# Nanobody substitutions against a carboxymuconolactone decarboxylase family protein

The target was a carboxymuconolactone decarboxylase family protein from Alphaproteobacteria.

Target sequence: MTQDRRAKGQEIAKQYFGREITPDKEDDPFFVPALEHLFGEIWSREGLSLRDRSLVTIAALMVLGREREFGIHLHGALNVGVTPKEIEEMVVHLAYYGGFPTAASGRETVKKVLEMRAGQ

Starting nanobody, numbered sequentially along the chain: QVQLVESGGGLVQAGGSLRLSCAASGFTDRIIVTHWYRQAPGKEREWVAAIDDKGDFTHYADSVKGRFTISRDNAKNTVYLQMNSLKPEDTAVYYCNVRTMTTGPGTAAYWGQGTQVTVSA

Folding the sequences together gives this model.
């Protein structure tokens, strides 16, 4: 059970982050549950696709003002098929639910992430 | 005035290493991403690597993954490209490209003059 969840969590981490999660310690109380429970169980449930889970996650992180985590998950969202146009539309949409200053900050983070990945 | 100065190029044998530097000065707008590009004679300019303003994220072209490392020293406002296991096909002029935040769509681009890297067989 734990071994299956850990292996599944690493599979998702490779798809989403482009690398495995390597906790600093074998029993790290933060990153081991993130690997095994968050990714290995919750993100593995069939009710939402990996892409849809990512879109929901970046929406929440933007509205909460979690800029670093928003940036991390923007890279992940692009890796699993959320498009730049969809992300830009999400920012516009959430200005009306999370507030214009929050959306303005989110827009800057989106521009930085897209520029990082533009290769030109 | 805005300046980008690349340095560290030179002649090196295959298998060798070089470290390029891109020193930025005079910027009033916020730098958000720095790229390295390269252009070999008779070829299109190709993207090599990118690093964000905080150094939290890096991205590499497939042709250089595992051999090149981009890094930054914010105290010196300088971005580095450590090039290991160099091959003759890495021979090119290497350009620093800095992107700054704008109020409108997109980003503003600034280019250095380039530094020559030559890798002999």
């Amino acid at each position: 059970m734990t071994q299956d969840r850990r292996a599944k969590g690493q599979e998702i981490a490779k798809q989403y982050f482009g690398r495995e999660i390597t906790p600093d310690k074998e029993d790290d109380p933060f990153f081991v549950p993130a690997l095994e429970h968050l990714f290995g169980e919750i993100w593995s449930r069939e009710g939402l696709s990996l892409r849809d889970r990512s879109l929901v996650t970046i929406a929440a992180l933007m509205v909460l003002g979690r800029e670093r985590e928003f940036g991390i998950h923007l890279h992940g969202a692009l890796n699993v098929g959320v498009t730049p146009k969809e992300i830009e539309e999400m920012v516009v949409h959430l200005a009306y639910y999370g507030g214009f200053p929050t959306a303005a900050s989110g827009r800057e983070t989106v521009k930085k992430v897209l520029e990082m990945r533009a290769g030109q | 005035q805005v300046q980008l100065v690349e340095s560290g190029g030179g002649l090196v044998q295959a298998g060798g290493s070089l470290r390029l530097s891109c020193a930025a000065s005079g910027f009033t707008d916020r730098i958000i991403v720095t790229h390295w590009y390269r252009q070999a004679p008779g070829k299109e300019r190709e993207w090599v690597a990118a690093i964000d303003d905080k150094g939290d994220f890096t991205h590499y072209a497939d042709s250089v993954k595992g051999r090149f490392t981009i890094s930054r020293d914010n105290a010196k406002n300088t971005v580095y490209l450590q090039m290991n296991s160099l091959k003759p096909e890495d021979t090119a002029v290497y350009y620093c490209n800095v992107r700054t935040m704008t109020t409108g769509p997109g980003t503003a681009a600034y280019w250095g003059q380039g530094t020559q890297v030559t890798v002999s067989a």

All structures and binding outcomes here came from computation, not measurement.

## Valine in place of Ile32, leucine in place of Phe57, alanine in place of Gly104, arginine in place of Gly106

In the starting binder, Ile32 of CDR1 lay against target Lys112, and Phe57 of CDR2 against target Gly71, Ile72 and His75. Both glycines, in CDR3, made backbone hydrogen bonds to target Lys111. Judged against that design, the mutant's predicted hold was firmer, and it became the template for further substitutions.

Leu57 traded target His75 for Met116, while Val32 only grazed Lys112 and both CDR3 bonds disappeared. Binder His35, Asp56 and His59 gained packing with target Met116, Arg68 and Gln120, respectively. Leucine may have fitted between the two target helices better than a rigid ring, though its contribution was not isolated.

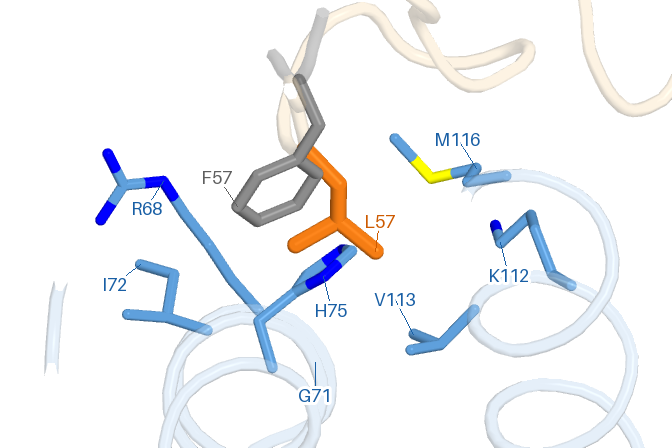
Leucine (orange) in place of Phe57 (gray), with target residues including Gly71, Ile72, His75 and Met116 (blue). Here and below, any dashes link polar atoms that lie close in one sampled model; the text follows the consensus of the predictions, so the two can differ.

## Glycine in place of Met101, serine in place of Thr103, valine in place of Pro105

Of these CDR3 residues, only Met101 consistently touched the target, at Lys111. Against the template, the substitutions were predicted to make a better binder, and this mutant became the new template.

None of the new residues made a lasting contact, and binder Arg30 lost its salt bridge to target Glu108. The contacts did not explain the gain.

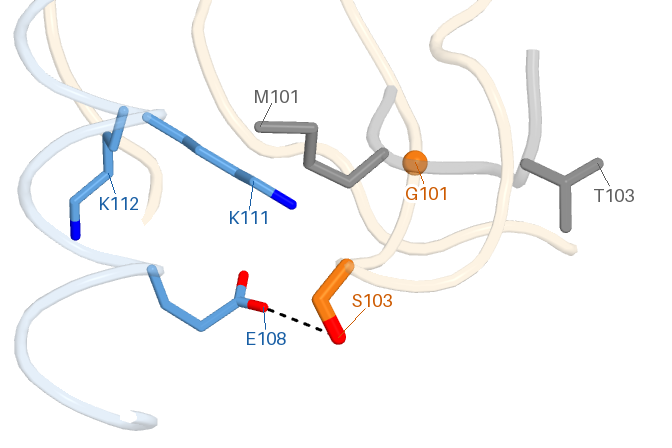
Glycine in place of Met101 and serine in place of Thr103, with target Glu108, Lys111 and Lys112.

## Leucine in place of Val32, glutamate in place of Asp56, isoleucine in place of Thr58

Binder Val32 now rested on target Lys112, Asp56 formed a salt bridge with target Arg68, and Thr58 brushed target His75 and Met116. Once these substitutions were introduced, predicted binding became much weaker, so the template stayed.

Leu32 also reached target Lys111, but Glu56 lost the bridge and binder Leu57 left target Ile72. Glutamate's extra carbon may have misplaced an otherwise suitable charge.

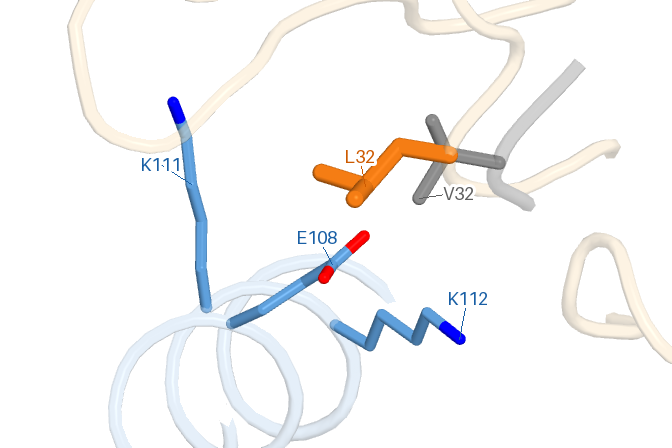
Leucine in place of Val32, with target Glu108, Lys111 and Lys112.

## Leucine in place of Ile51, tyrosine in place of Lys54, leucine in place of Asp56, valine in place of Leu57

In CDR2, Ile51 skimmed target Met116, Lys54 and Asp56 paired with target Glu67 and Arg68, and Leu57 met target Gly71, Ile72 and Met116. Checked in silico, the mutant looked like a major downgrade and was dropped.

No reliable bound structure emerged. Removing two salt bridges while shortening the leucine was a plausible cause.

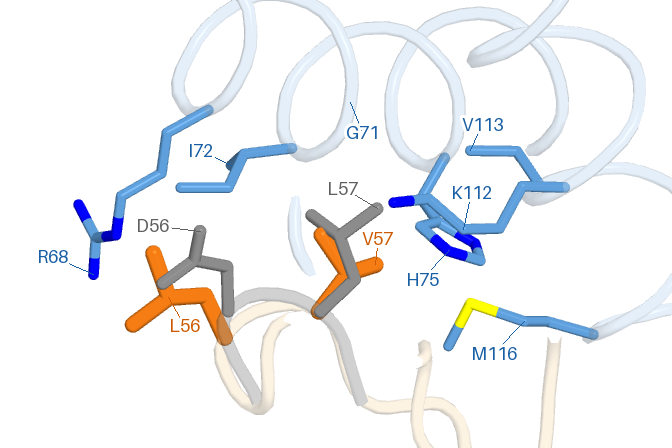
Valine in place of Leu57 and leucine in place of Asp56, overlaid on the template's pose with target Arg68, Ile72 and Met116.

## Tyrosine in place of Leu57, lysine in place of Arg99, asparagine in place of Ser103, glycine in place of Arg106

Binder Leu57 sat between the target helices. In CDR3, Arg99 paired with target Glu115, while Ser103 and Arg106 had no regular partner. Compared with the template, the mutant's modelled hold was far looser, and it was set aside.

Lys99 kept the salt bridge. Tyr57 touched more of the target and hydrogen-bonded to its backbone at Glu67 and Arg68. The contacts did not account for the loss, although a bulky, polar ring may have been costly to bury.

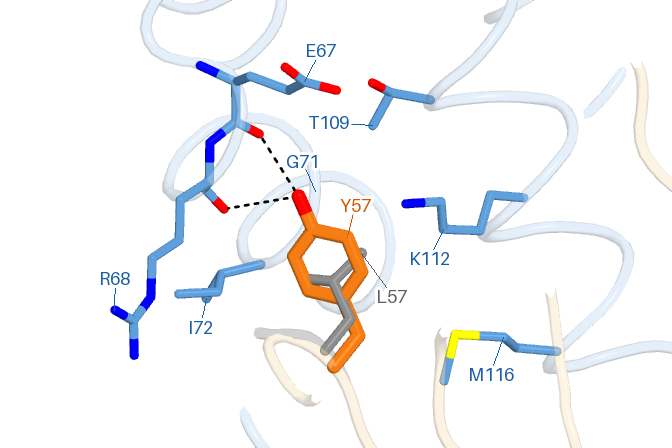
Tyrosine in place of Leu57, with target Glu67, Arg68, Ile72 and Met116.

## Threonine in place of Val33, glycine in place of His59, asparagine in place of Arg99, proline in place of Ser103

Binder Val33 lay on target Glu115 and Met116. His59 touched target His75 and hydrogen-bonded to target Arg117 and Gln120; Arg99 paired with Glu115, and Ser103 was unengaged. Against the template, the substitutions were predicted to leave a much poorer binder and were not kept.

The mutant could not be placed with confidence. Losing the histidine side chain and arginine's charge probably removed two anchors together.

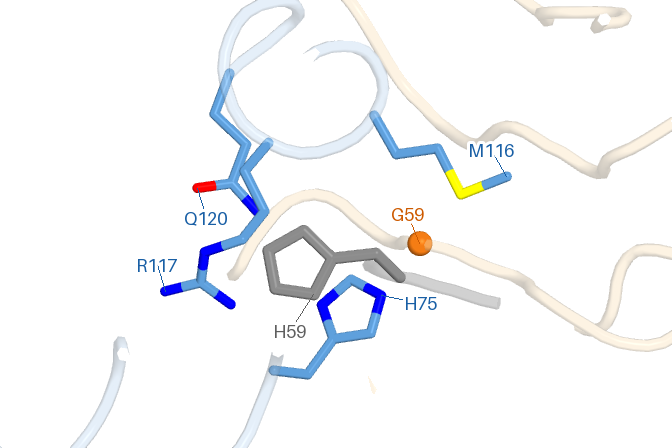
Glycine in place of His59, with target His75, Met116, Arg117 and Gln120.

## Lysine in place of Arg99, alanine in place of Thr100, serine in place of Thr102

Binder Arg99 formed its salt bridge with target Glu115, while neither CDR3 threonine had a steady partner. With these substitutions, predicted binding became neither tighter nor weaker, and the template was retained.

Lys99 preserved the bridge, and binder Arg30 and Ala104 gained contacts with target Glu108. Either positive side chain apparently served at 99, suggesting that lysine was not the main problem in the Tyr57 mutant.

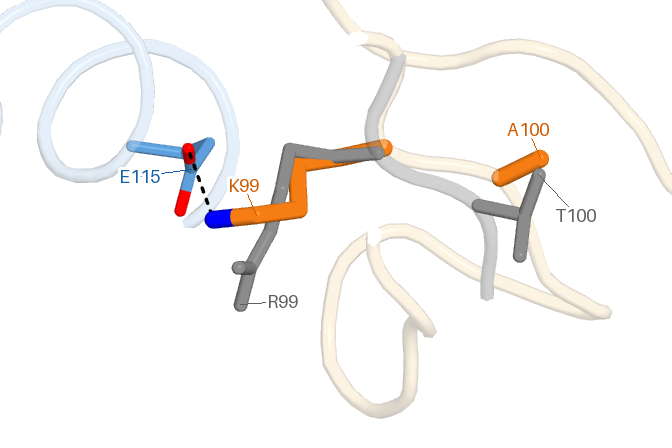
Lysine in place of Arg99 and alanine in place of Thr100, with target Glu115.

## Methionine in place of Val32, asparagine in place of Asp56, glutamate in place of Leu57, proline in place of Thr58

Binder Val32 and Asp56 engaged target Lys112 and Arg68, Leu57 spanned the helices, and Thr58 grazed target His75 and Met116. Checked computationally, this looked like a large downgrade and was discarded.

Met32 broadened its contacts, but Asn56 offered Arg68 only a hydrogen bond, Glu57 retained only target Ile72, and Pro58 lost touch. Charge in a hydrophobic site probably hurt, and proline may have distorted CDR2.

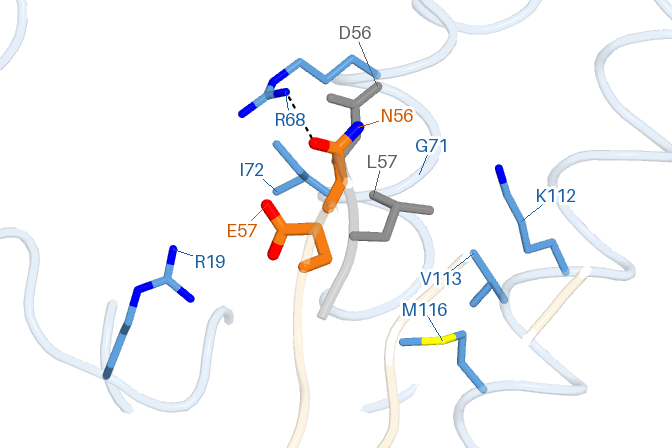
Glutamate in place of Leu57 and asparagine in place of Asp56, with target Arg68, Ile72 and Met116.

## Proline in place of Ile51, asparagine in place of Asp56, phenylalanine in place of Arg99, asparagine in place of Ser103

Binder Asp56 and Arg99 paired with target Arg68 and Glu115; Ile51 brushed target Met116, and Ser103 was free. Judged against the template, the mutant's computed hold was much looser, so it went no further.

No dependable complex was predicted. Neutralizing both salt bridges was a likely cause, perhaps compounded by backbone strain from proline.

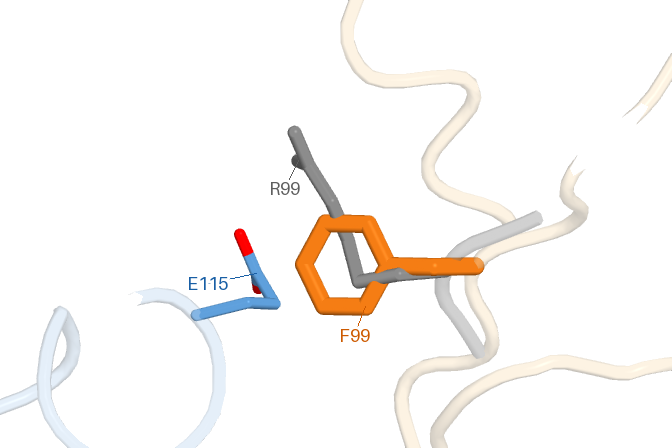
Phenylalanine in place of Arg99, overlaid on the template's pose with target Glu115.

## Serine in place of Asp29, isoleucine in place of Val32, asparagine in place of Leu57, threonine in place of Ser103

Binder Asp29, in CDR1, and Ser103 lacked stable contacts. Val32 met target Lys112, and Leu57 met target Gly71, Ile72 and Met116. Against the template, this was predicted to be a far poorer binder and was rejected.

Asn57 exchanged packing on Ile72 for a hydrogen bond to its backbone. Ile32 shifted to target Lys111, and binder His35 lost its hydrogen bond to target Glu115. New bonds from Thr103 to target Glu108 apparently could not offset these changes.

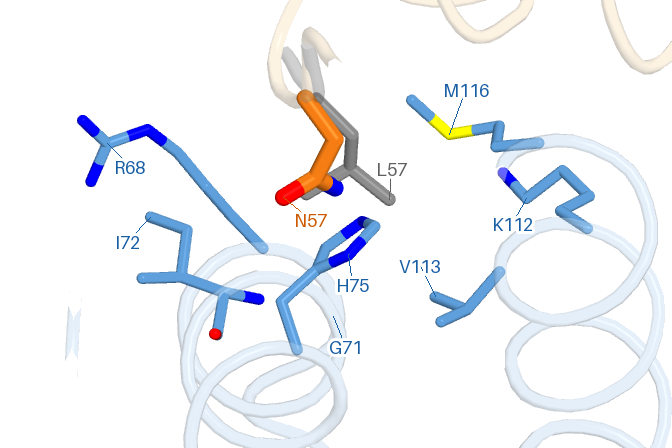
Asparagine in place of Leu57, with target Gly71, Ile72 and Met116.

## Arginine in place of both Val32 and Asp52, phenylalanine in place of Leu57

Binder Val32 and Asp52 both touched target Lys112, the latter through a salt bridge, while Leu57 lay between the helices. Once these substitutions were made, the binder became much weaker in the prediction, and the template stood.

Its position on the target was uncertain. Phenylalanine had been accommodated in the starting design, so two positive charges beside Lys112 were the likelier cause.

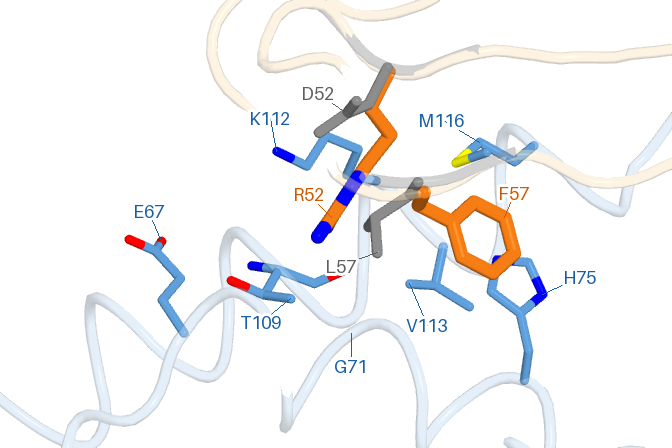
Phenylalanine in place of Leu57 and arginine in place of Asp52, overlaid on the template's pose with target Gly71, Lys112 and Met116.

## Asparagine in place of Asp52, serine in place of Asp53, glycine in place of Ser103

Both CDR2 aspartates formed salt bridges with target Lys112; binder Ser103 had no consistent contact. Checked in silico, the mutant looked like a severe downgrade and was abandoned.

No convincing binding mode appeared. Neutral polar groups seemingly could not replace the negative charges around the lysine.

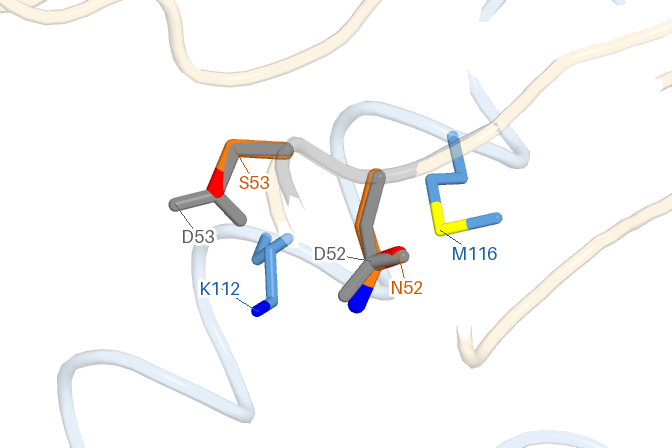
Asparagine in place of Asp52 and serine in place of Asp53, overlaid on the template's pose with target Lys112 and Met116.

## Proline in place of Val32, aspartate in place of Ala50, histidine in place of Asp53

Binder Val32 and Asp53 engaged target Lys112, and Ala50 of CDR2 rested against target Met116. Beside the template, which was kept, the mutant's predicted hold was far looser.

The complex could not be modelled reliably. A charge against methionine, a lost salt bridge and a constrained CDR1 could each have contributed.

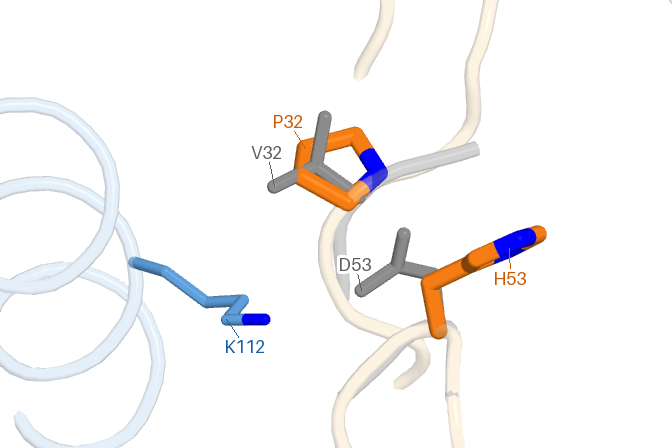
Proline in place of Val32 and histidine in place of Asp53, overlaid on the template's pose with target Lys112.

## Leucine in place of Val33, glutamate in place of Asp52, asparagine in place of Ser103

Val33 of CDR1 contacted target Glu115 and Met116, binder Asp52 paired with target Lys112, and Ser103 was unengaged. Against the template, the substitutions were predicted to leave a poorer binder and were not carried forward.

Leu33 and Glu52 kept those contacts, and Asn103 reached target Glu108. However, binder His35 lost its packing on Met116, and binder Arg30 approached the like-charged Lys112. The longer side chains may have crowded a close fit.

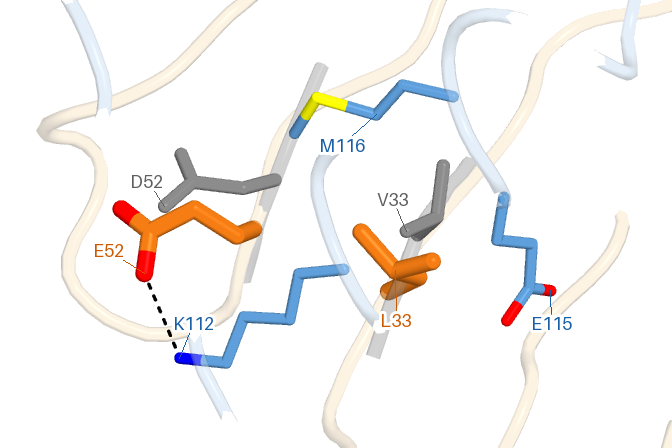
Leucine in place of Val33 and glutamate in place of Asp52, with target Lys112, Glu115 and Met116.

## Threonine in place of Val33, glycine in place of Ala50, glutamate in place of Asp52, isoleucine in place of Leu57

Binder Val33, Ala50 and Leu57 all touched target Met116, and Asp52 paired with target Lys112. With these substitutions, expected binding became much weaker, leaving the template unchanged.

No trustworthy bound arrangement resulted. Individually modest changes may together have loosened the hydrophobic enclosure of Met116.

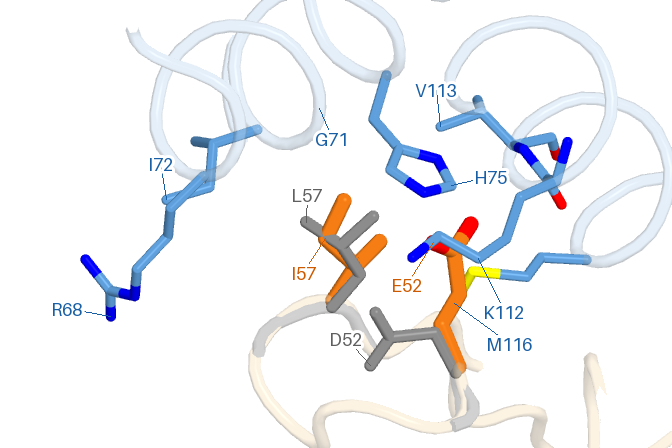
Isoleucine in place of Leu57 and glutamate in place of Asp52, overlaid on the template's pose with target Ile72, Lys112 and Met116.

## The final design and what the predictions favored

The second mutant was the best predicted binder overall, differing from the start by Val32, Leu57, Gly101, Ser103, Ala104, Val105 and Arg106.

Final sequence: QVQLVESGGGLVQAGGSLRLSCAASGFTDRIVVTHWYRQAPGKEREWVAAIDDKGDLTHYADSVKGRFTISRDNAKNTVYLQMNSLKPEDTAVYYCNVRTGTSAVRTAAYWGQGTQVTVSA

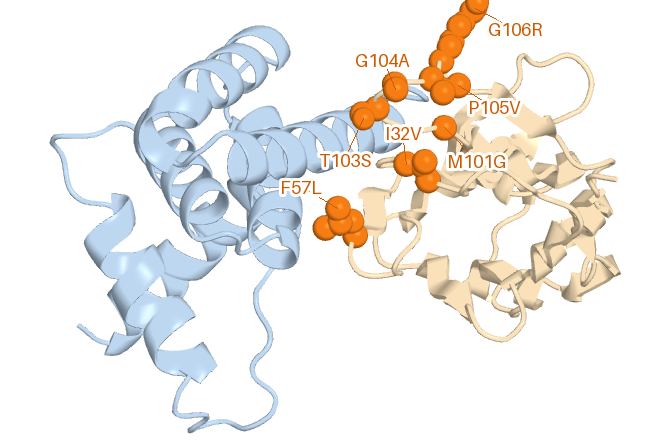
The final complex, with the target pale blue, the binder pale orange and side chains differing from the start as orange spheres.

Because substitutions always came in groups, preferences at single positions remained inferences. The predictions favored compact hydrophobic side chains around target Met116: binder Val33, Ala50 and Leu57, the last also covering target Gly71 and Ile72. Nearby, binder Val32 rested on target Lys112.

Around this core they favored complementary charges: binder Asp52 and Asp53 for target Lys112, Lys54 for target Glu67, Asp56 for target Arg68, and arginine or lysine at 99 for target Glu115. Binder His35 and His59 added hydrogen bonds, and framework Trp47 covered target Gly119 and Gln120.

Binder positions 100 to 106 appeared the most tolerant of change. The predictions disfavored mutants that neutralized, reversed or lengthened the CDR2 aspartates, put polar side chains at 57, or disturbed the packing around target Met116, even when they gained contacts elsewhere.